# Fitting a minibinder to a PadR family regulator

The target is a PadR family transcriptional regulator from a Tissierellia bacterium, possibly a single domain of the full protein.

Target sequence: MKDKDILCGPKLNKAGRFVEACFLTLLKEEKSYGYSLMERIEDFGFEEDSVNISIIYRRLRNMENDNLVVSSWSESDQGPKKRMYQITEQGKEELDNWILLLKDREKRISAIIEKYESLK

The starting design is a 66-residue helical minibinder: PPPYTEAEYLAIIFAILRRLDRREISFEDAMDQIMPLLPYLSPENRRIVDRTQRRIMRKLRAADQQ

The two are predicted to dock like this:
């Protein structure tokens, strides 16, 4: 397990490593502007106050530095250029690794819930 | 010692957010300018900034869909 941050309860919900999987999943589907990515993270069930914008943005910057995503300016008819992000091949490999880890975590969570529901 | 009071840092951040809201700067430029200033804010004021950023992001996304 390469990332201790996803092993237990509160760390599973922290912006750090779990947000990376969310970004890669969204960008696997389609390239996107940075503010759209930041807003769409909420689709994965984050409470608005549980993950602040600066932590999420710092993760996106780190992912670009690690070559999991790339970005470029896009032309705009009015106002400043918008920054478009897209997943790299390395990012796709990292997402595959994330999915394996998440499936393993899901299996363990399900086992706990099933045990609870079997008790009276 | 920091050159500004907390209230002055907050004012600077909101000026940046107004420029973002008016689409005078990019989202990334605004975030890059705001992030170094956040350590000078109380946790309460950081939460206020966070909520304002989220409102502006929703507005920007909605405009893209029109």
């Amino acid at each position: 397990m390469k990332d201790k941050d996803i092993l237990c309860g509160p760390k599973l919900n922290k912006a750090g490593r779990f947000v990376e999987a969310c970004f890669l999943t969204l960008l696997k589907e389609e390239k996107s502007y940075g503010y759209s990515l930041m807003e769409r993270i909420e689709d994965f069930g984050f409470e608005e106050d549980s993950v602040n914008i600066s932590i999420i943005y710092r993760r996106l910057r780190n992912m670009e530095n690690d070559n999991l995503v790339v970005s470029s300016w896009s032309e705009s008819d009015q106002g400043p250029k918008k920054r478009m992000y897209q997943i790299t091949e390395q990012g796709k490999e990292e997402l595959d690794n994330w999915i394996l880890l998440l499936k393993d975590r899901e299996k363990r969570i399900s086992a706990i819930i099933e045990k609870y529901e079997s008790l009276k | 010692p920091p050159p500004y009071t907390e209230a002055e840092y907050l004012a600077i951040i909101f000026a940046i957010l107004r420029r973002l809201d008016r689409r005078e700067i990019s989202f990334e430029d605004a975030m890059d300018q705001i992030m170094p200033l956040l350590p000078y804010l109380s946790p309460e004021n950081r939460r206020i900034v966070d909520r304002t950023q989220r409102r502006i992001m929703r507005k920007l996304r909605a405009a893209d869909q029109q």

The target's site spans two helices, one carrying Y35, M38, E39 and E42 and the other I53, Y57 and R58. A loop containing E48 and V51 links them, and nearby strands contribute W73, K82, R83 and Y85. The binder meets this surface mainly with its second and third helices.

All structures and outcomes here are computed predictions, with no binding measurements behind them. Each trial makes substitutions in the best design so far and is compared with that design.

## The acidic patch, the aromatic cluster and I53

Trial 1. Is the effect of R54F on predicted affinity positive, negative or null?

Prediction: Null, so the starting design stays. In the binder's third helix, R54 forms a salt bridge with target E42 and hydrogen bonds to the backbone of E48 and V51. Phenylalanine gives these up but lies against all three residues, along with E39 and I53. The broader packing may repay the lost polar bonds.

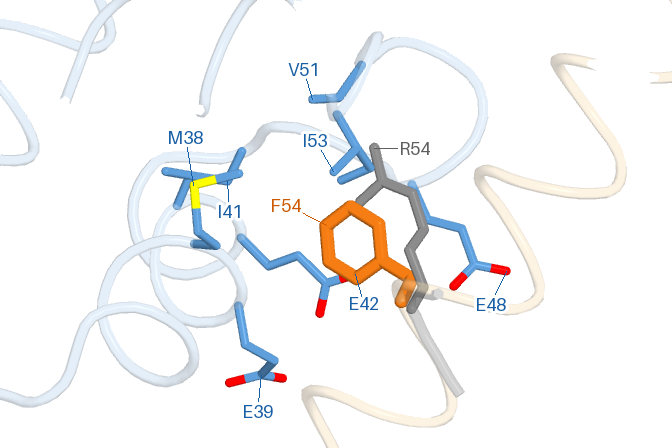
R54F near target E42, E48, V51 and I53, with the old side chain gray, the new one orange and target residues blue. Only one of the repeated predictions is pictured each time, with dashes for its possible hydrogen bonds; some don't hold up in repeat predictions, and the text doesn't count them.

Trial 2. With E28F, would the modelled binder hold the target more firmly?

Prediction: No, far less firmly, and it is dropped. In the second helix, E28 rests against target Y57, R83 and Y85 and hydrogen bonds to Y85. The variant yields no reliable bound structure. A ring cannot replace that hydrogen bond and may be too bulky here.

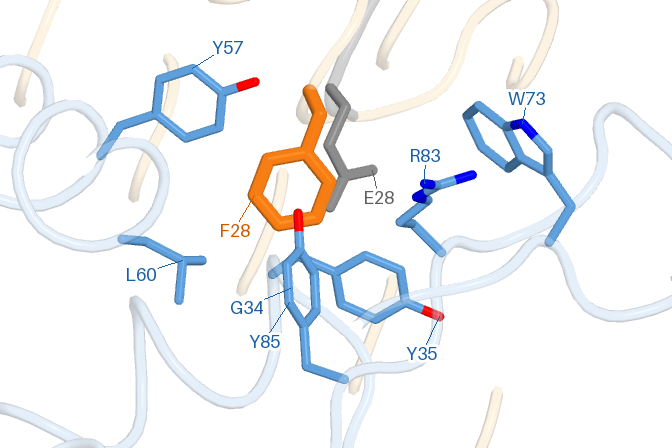
E28F laid onto the earlier design's pose, among target Y57, W73, R83 and Y85.

Trial 3. Is the Q53M variant predicted to bind worse than the best design so far?

Prediction: No, it is better, and Q53M is carried forward. Both side chains touch target I53 from the third helix, but methionine probably makes a better partner for that hydrophobic residue than a polar amide does. Binder M35 also gains contact with target S54.

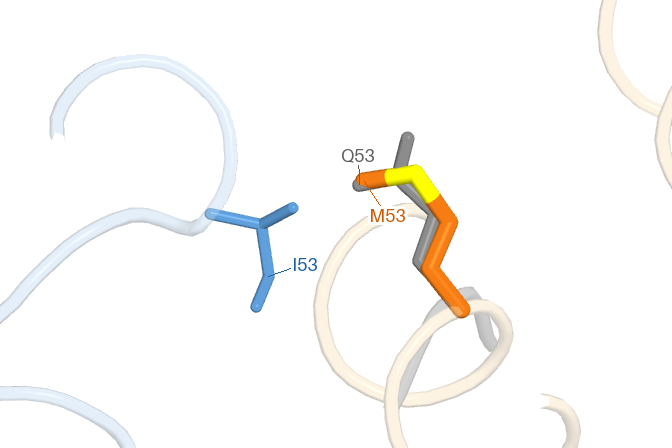
Q53M beside target I53.

Trial 4. Could R54N+R58Y boost predicted binding?

Prediction: No, it likely reduces binding sharply, and the pair is discarded. Both binder arginines form salt bridges with target E42, and the variant has no dependable docked arrangement. Removing both charges from this acidic patch may be too costly, although neither substitution can be blamed individually.

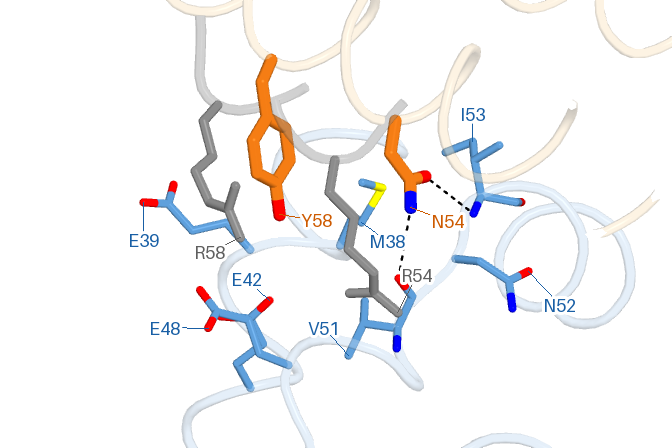
R54N+R58Y near target E39, E42 and E48.

## The rim, the linking loop and the strands

Trial 5. What would you expect R47Q to do to binding strength, if anything?

Prediction: Probably nothing, so R47 stays. Neither arginine nor glutamine makes a lasting target contact from this third-helix position, which may explain why the charge matters little.

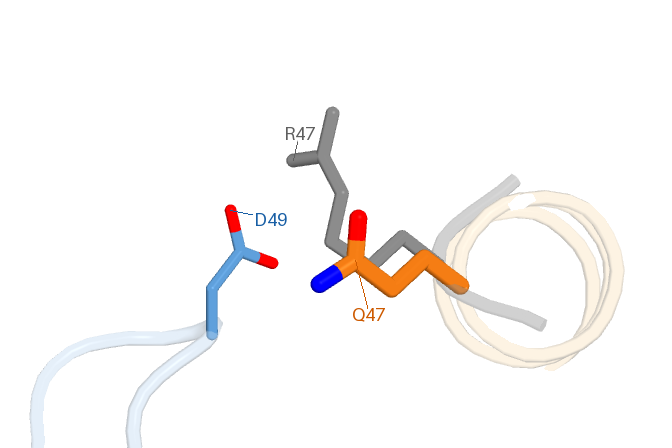
R47Q near target D49.

Trial 6. Would R23H count as an affinity-maturing change in the model?

Prediction: No, affinity stays flat, and it is not kept. From a binder loop, R23 only grazes target G79 and P80. Histidine settles against P80, but this peripheral contact seems to add little.

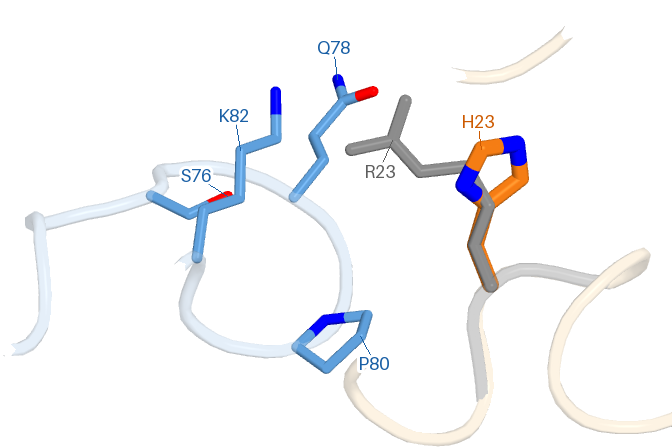
R23H near target Q78, P80 and K82.

Trial 7. Is the predicted effect of S26A+D50N positive, negative or null?

Prediction: Positive, and both are carried forward. In the binder's loop, alanine keeps serine's contact with target W73. In the third helix, asparagine keeps aspartate's hydrogen bond to the target's I53 backbone and adds one to the V51 backbone, which binder R54 relinquishes.

Unlike aspartate, asparagine can donate a side-chain hydrogen bond, and it carries no negative charge toward the target's acidic loop. Alanine may also suit the tryptophan ring better than serine. Either substitution, or both, could account for the gain.

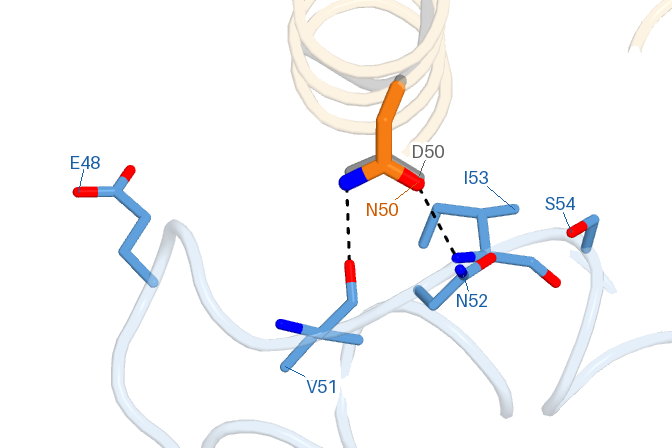
D50N beside target V51, N52 and I53.

Trial 8. Would E28Y give the binder a firmer predicted grip?

Prediction: No, a far weaker one, so E28 remains. As with phenylalanine, no trustworthy complex emerges. Tyrosine's hydroxyl can hydrogen bond, yet it does not stand in for glutamate among target Y57, R83 and Y85. Both results suggest that this spot disfavors bulk, needs a negative charge near R83, or both.

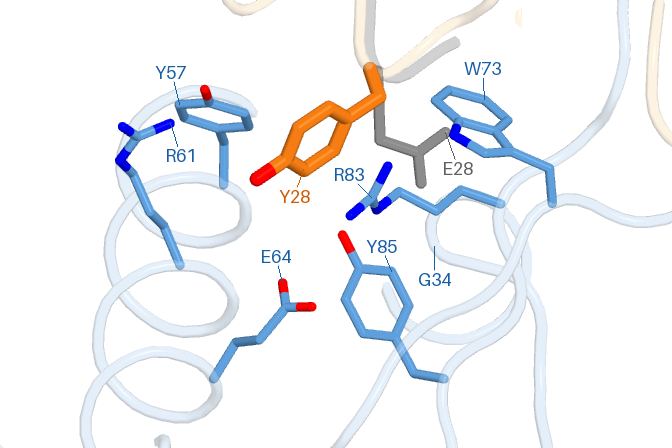
E28Y among target Y57, W73, R83 and Y85.

Trial 9. Is the D29L+N50M variant a worse binder in the model?

Prediction: Yes, it is worse, and it is set aside. In the second helix, D29 brushes target W73, while leucine finds no consistent partner. Methionine at 50 still touches target I53 but loses the hydrogen bonds to the V51 and I53 backbone. Binder F27 and D32 also stop packing against target Y57. The missing hydrogen bonds are a plausible cause, though D29L may contribute.

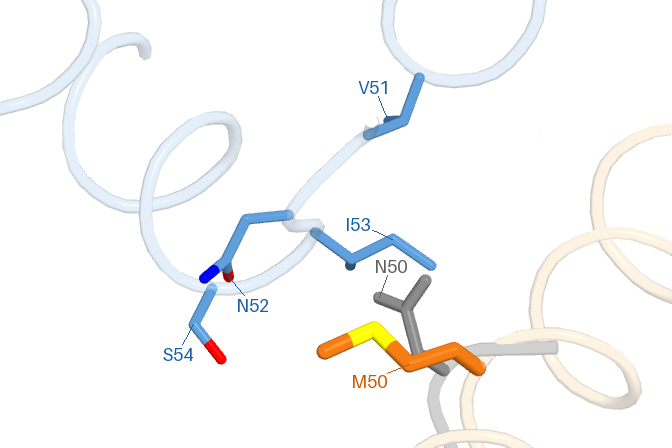
N50M beside target V51, N52 and I53.

## Along the target's helices

Trial 10. Could M57V boost computed binding?

Prediction: Yes, it likely does, and M57V is carried forward. From the third helix, methionine reaches target Y35, M38, E39 and I53, while valine touches only Y35 and M38. Neighboring contacts shift: binder M31 gains target S54, for example, and binder R58 loses its salt bridge with target E39. The contacts alone do not explain the gain, but a compact, less flexible side chain may let the helices seat better.

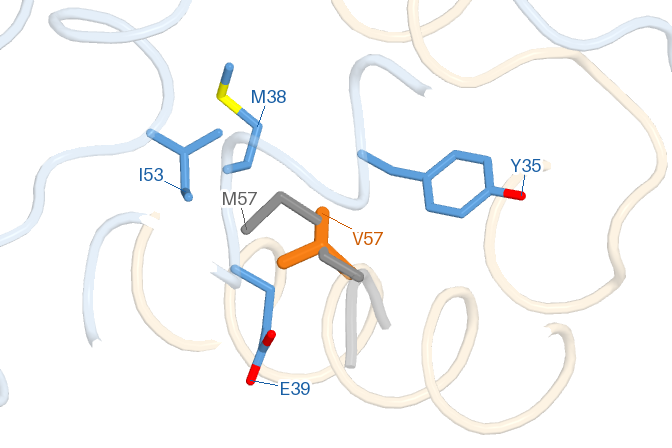
M57V facing target Y35, M38, E39 and I53.

Trial 11. How would you expect M35L to affect binding strength?

Prediction: Probably not at all, so M35 stays. This second-helix methionine lies against target Y57 and R58. Leucine keeps both contacts and adds S54, suggesting that either medium-sized hydrophobic side chain serves.

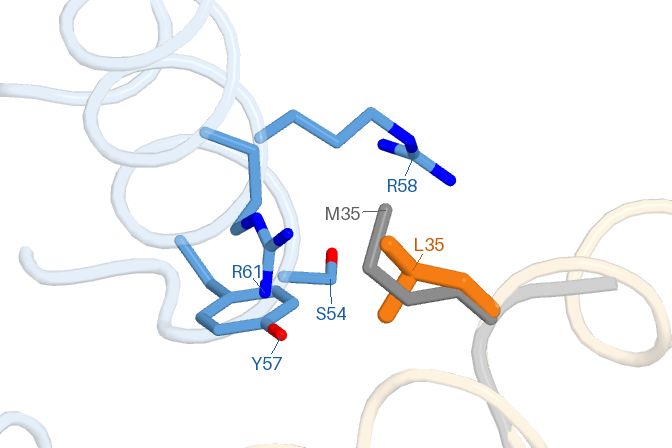
M35L near target S54, Y57 and R58.

Trial 12. Does R61K mature the predicted affinity?

Prediction: No, affinity is level, and it is not adopted. Lysine preserves this third-helix position's salt bridge with target E39 and its packing against S36, E39 and R40. Its charge no longer sits close to the like charge of R40, but that brings no evident benefit. Either positive residue seems adequate.

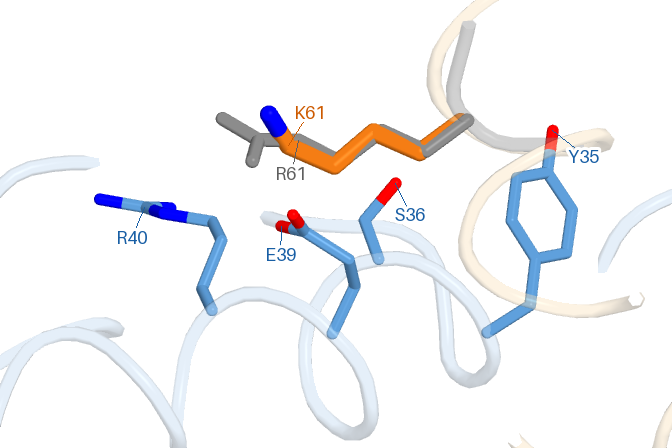
R61K near target S36, E39 and R40.

Trial 13. Is the effect of M35L+R54F on modelled affinity positive, negative or null?

Prediction: Null, and neither is kept. Leucine again adds contact with target S54. Phenylalanine trades the E42 salt bridge and E48 backbone hydrogen bond for packing that extends to target V51. Two substitutions that were neutral separately remain neutral together.

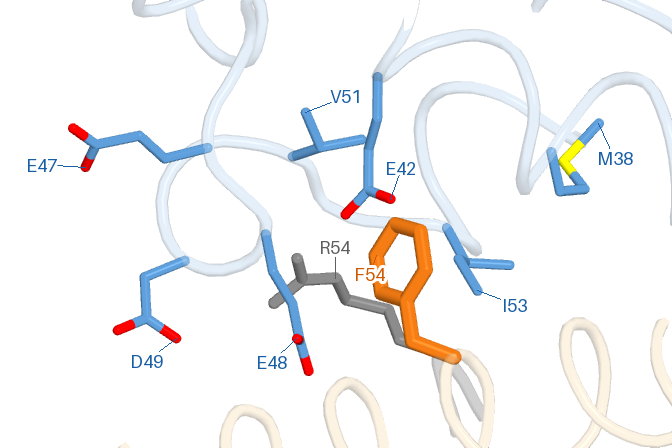
R54F near target E42, E48, V51 and I53.

## Around I53 and out to the edges

Trial 14. With M53F, would the binder be expected to hold on more firmly?

Prediction: No, far less firmly, so M53 stays. Phenylalanine keeps the contact with target I53 and reaches M38 too. However, binder R54 loses target I53, M31 loses target S54, and N50 loses target N52. The rigid ring may push its neighbors out of place where flexible methionine fits among them.

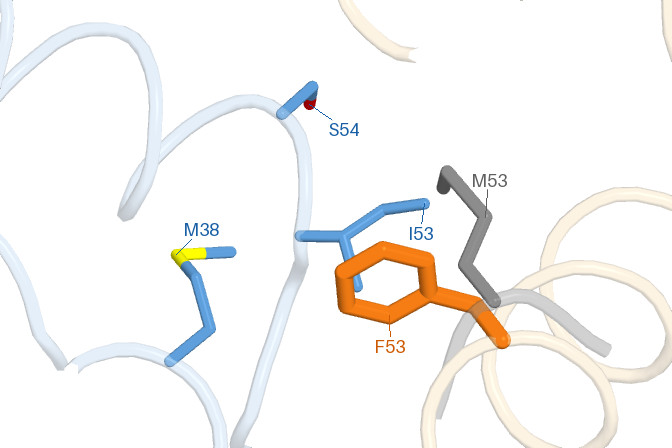
M53F near target M38, I53 and S54.

Trial 15. Is the F14M+R54F variant predicted to be worse at binding?

Prediction: No, it is equivalent, and the best design so far stands. Position 14, in the binder's first helix, makes no sustained target contact with either side chain. Phenylalanine at 54 again substitutes packing against target E48, V51 and I53 for arginine's polar bonds, in what looks like an even exchange.

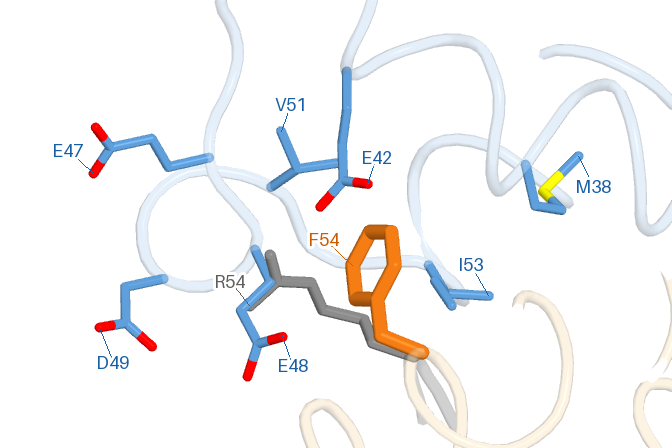
R54F with target E42, E48, V51 and I53.

Trial 16. Could I25V boost binding in the model?

Prediction: No, binding likely stays level, and I25 is retained. Both side chains only skim target P80 from the binder's loop, so trimming one carbon probably alters little.

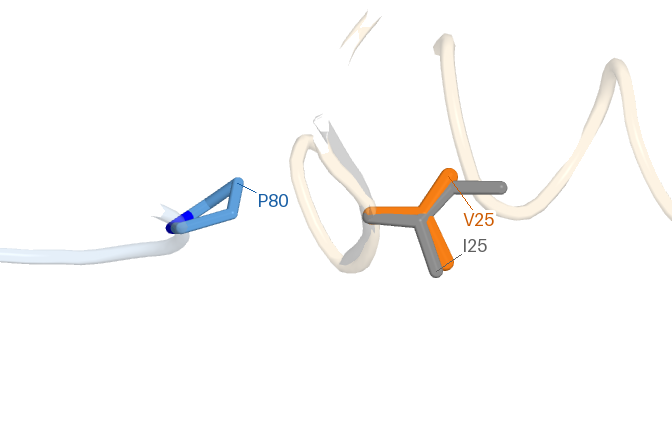
I25V near target P80.

Trial 17. What would you expect E28D+L38A to do to binding strength?

Prediction: Probably weaken it, so the pair is dropped. Aspartate keeps the hydrogen bond to target Y85, adds one to Y57 and touches W73, so its contacts do not explain the decline. Position 38, in the binder's second helix, hardly meets target S54 before or after. The shorter acid may strain the fit, or alanine may support the binder's fold less well; this trial cannot separate the two.

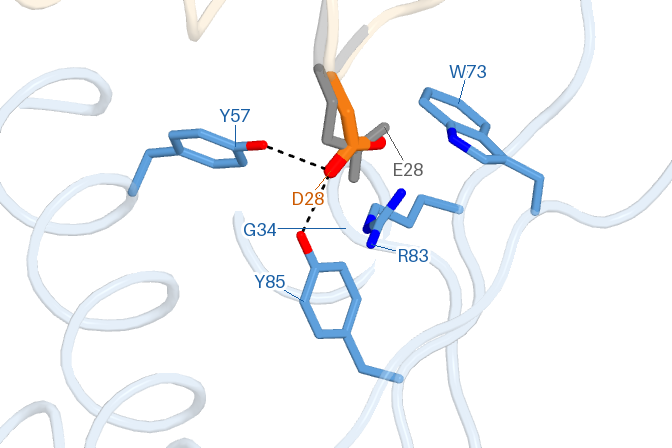
E28D among target Y57, W73, R83 and Y85.

Trial 18. Would R54F alone mature the predicted affinity of the best design so far?

Prediction: No, affinity stays flat, so R54 remains. As in the starting design, the ring lies against target E48, V51 and I53 and forfeits the E42 salt bridge. Binder R58 still pairs with E42, which may be why that loss is tolerated.

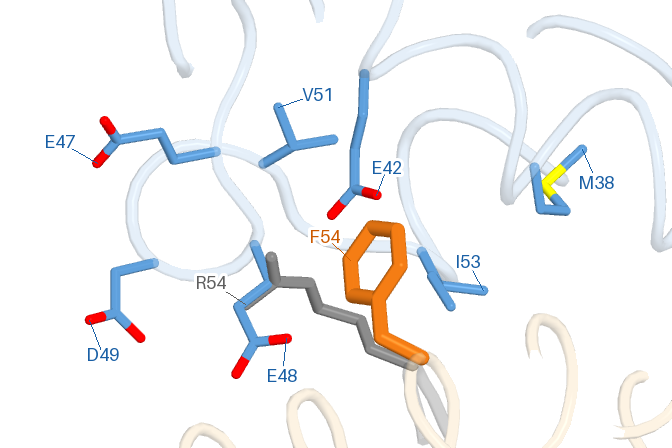
R54F beside target E42, E48, V51 and I53.

## The whole interface

The best design overall comes from trial 10 and carries S26A+D50N+Q53M+M57V. It is predicted to bind far better than the starting design, and its interface is modelled with confidence.

Final sequence: PPPYTEAEYLAIIFAILRRLDRREIAFEDAMDQIMPLLPYLSPENRRIVNRTMRRIVRKLRAADQQ

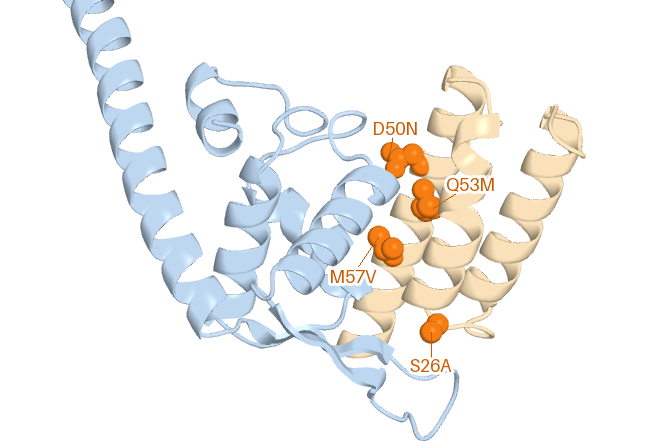
The final complex, with the target pale blue, the binder pale orange and side chains that differ from the start as orange spheres.

The predictions favor a hydrophobic center of carefully sized side chains. Binder F27, M31, M35 and L60 cover target Y35, M38, I53 and Y57, with leucine also acceptable at 35. Flexible methionine is favored at binder position 53, against target I53, and compact valine at 57, against Y35 and M38.

Around that center, they favor matched polar partners. Binder E28 bonds to target Y85 beside R83, and N50 bonds to the target's V51 and I53 backbone, an asparagine favored jointly with A26 against target W73. Binder R58 and either arginine or lysine at 61 answer the target's acidic E42 and E39, while position 54 accepts arginine or phenylalanine. Binder D32 and D64, never varied, add hydrogen bonds to target Y57 and Y35.

The predictions argue against aromatic rings at binder position 28 and phenylalanine at 53. They also counsel caution about removing the arginines at 54 and 58 together, or giving up hydrogen bonding at 50. The substitutions tried at outlying positions 14, 23, 25 and 47 bring no predicted gain.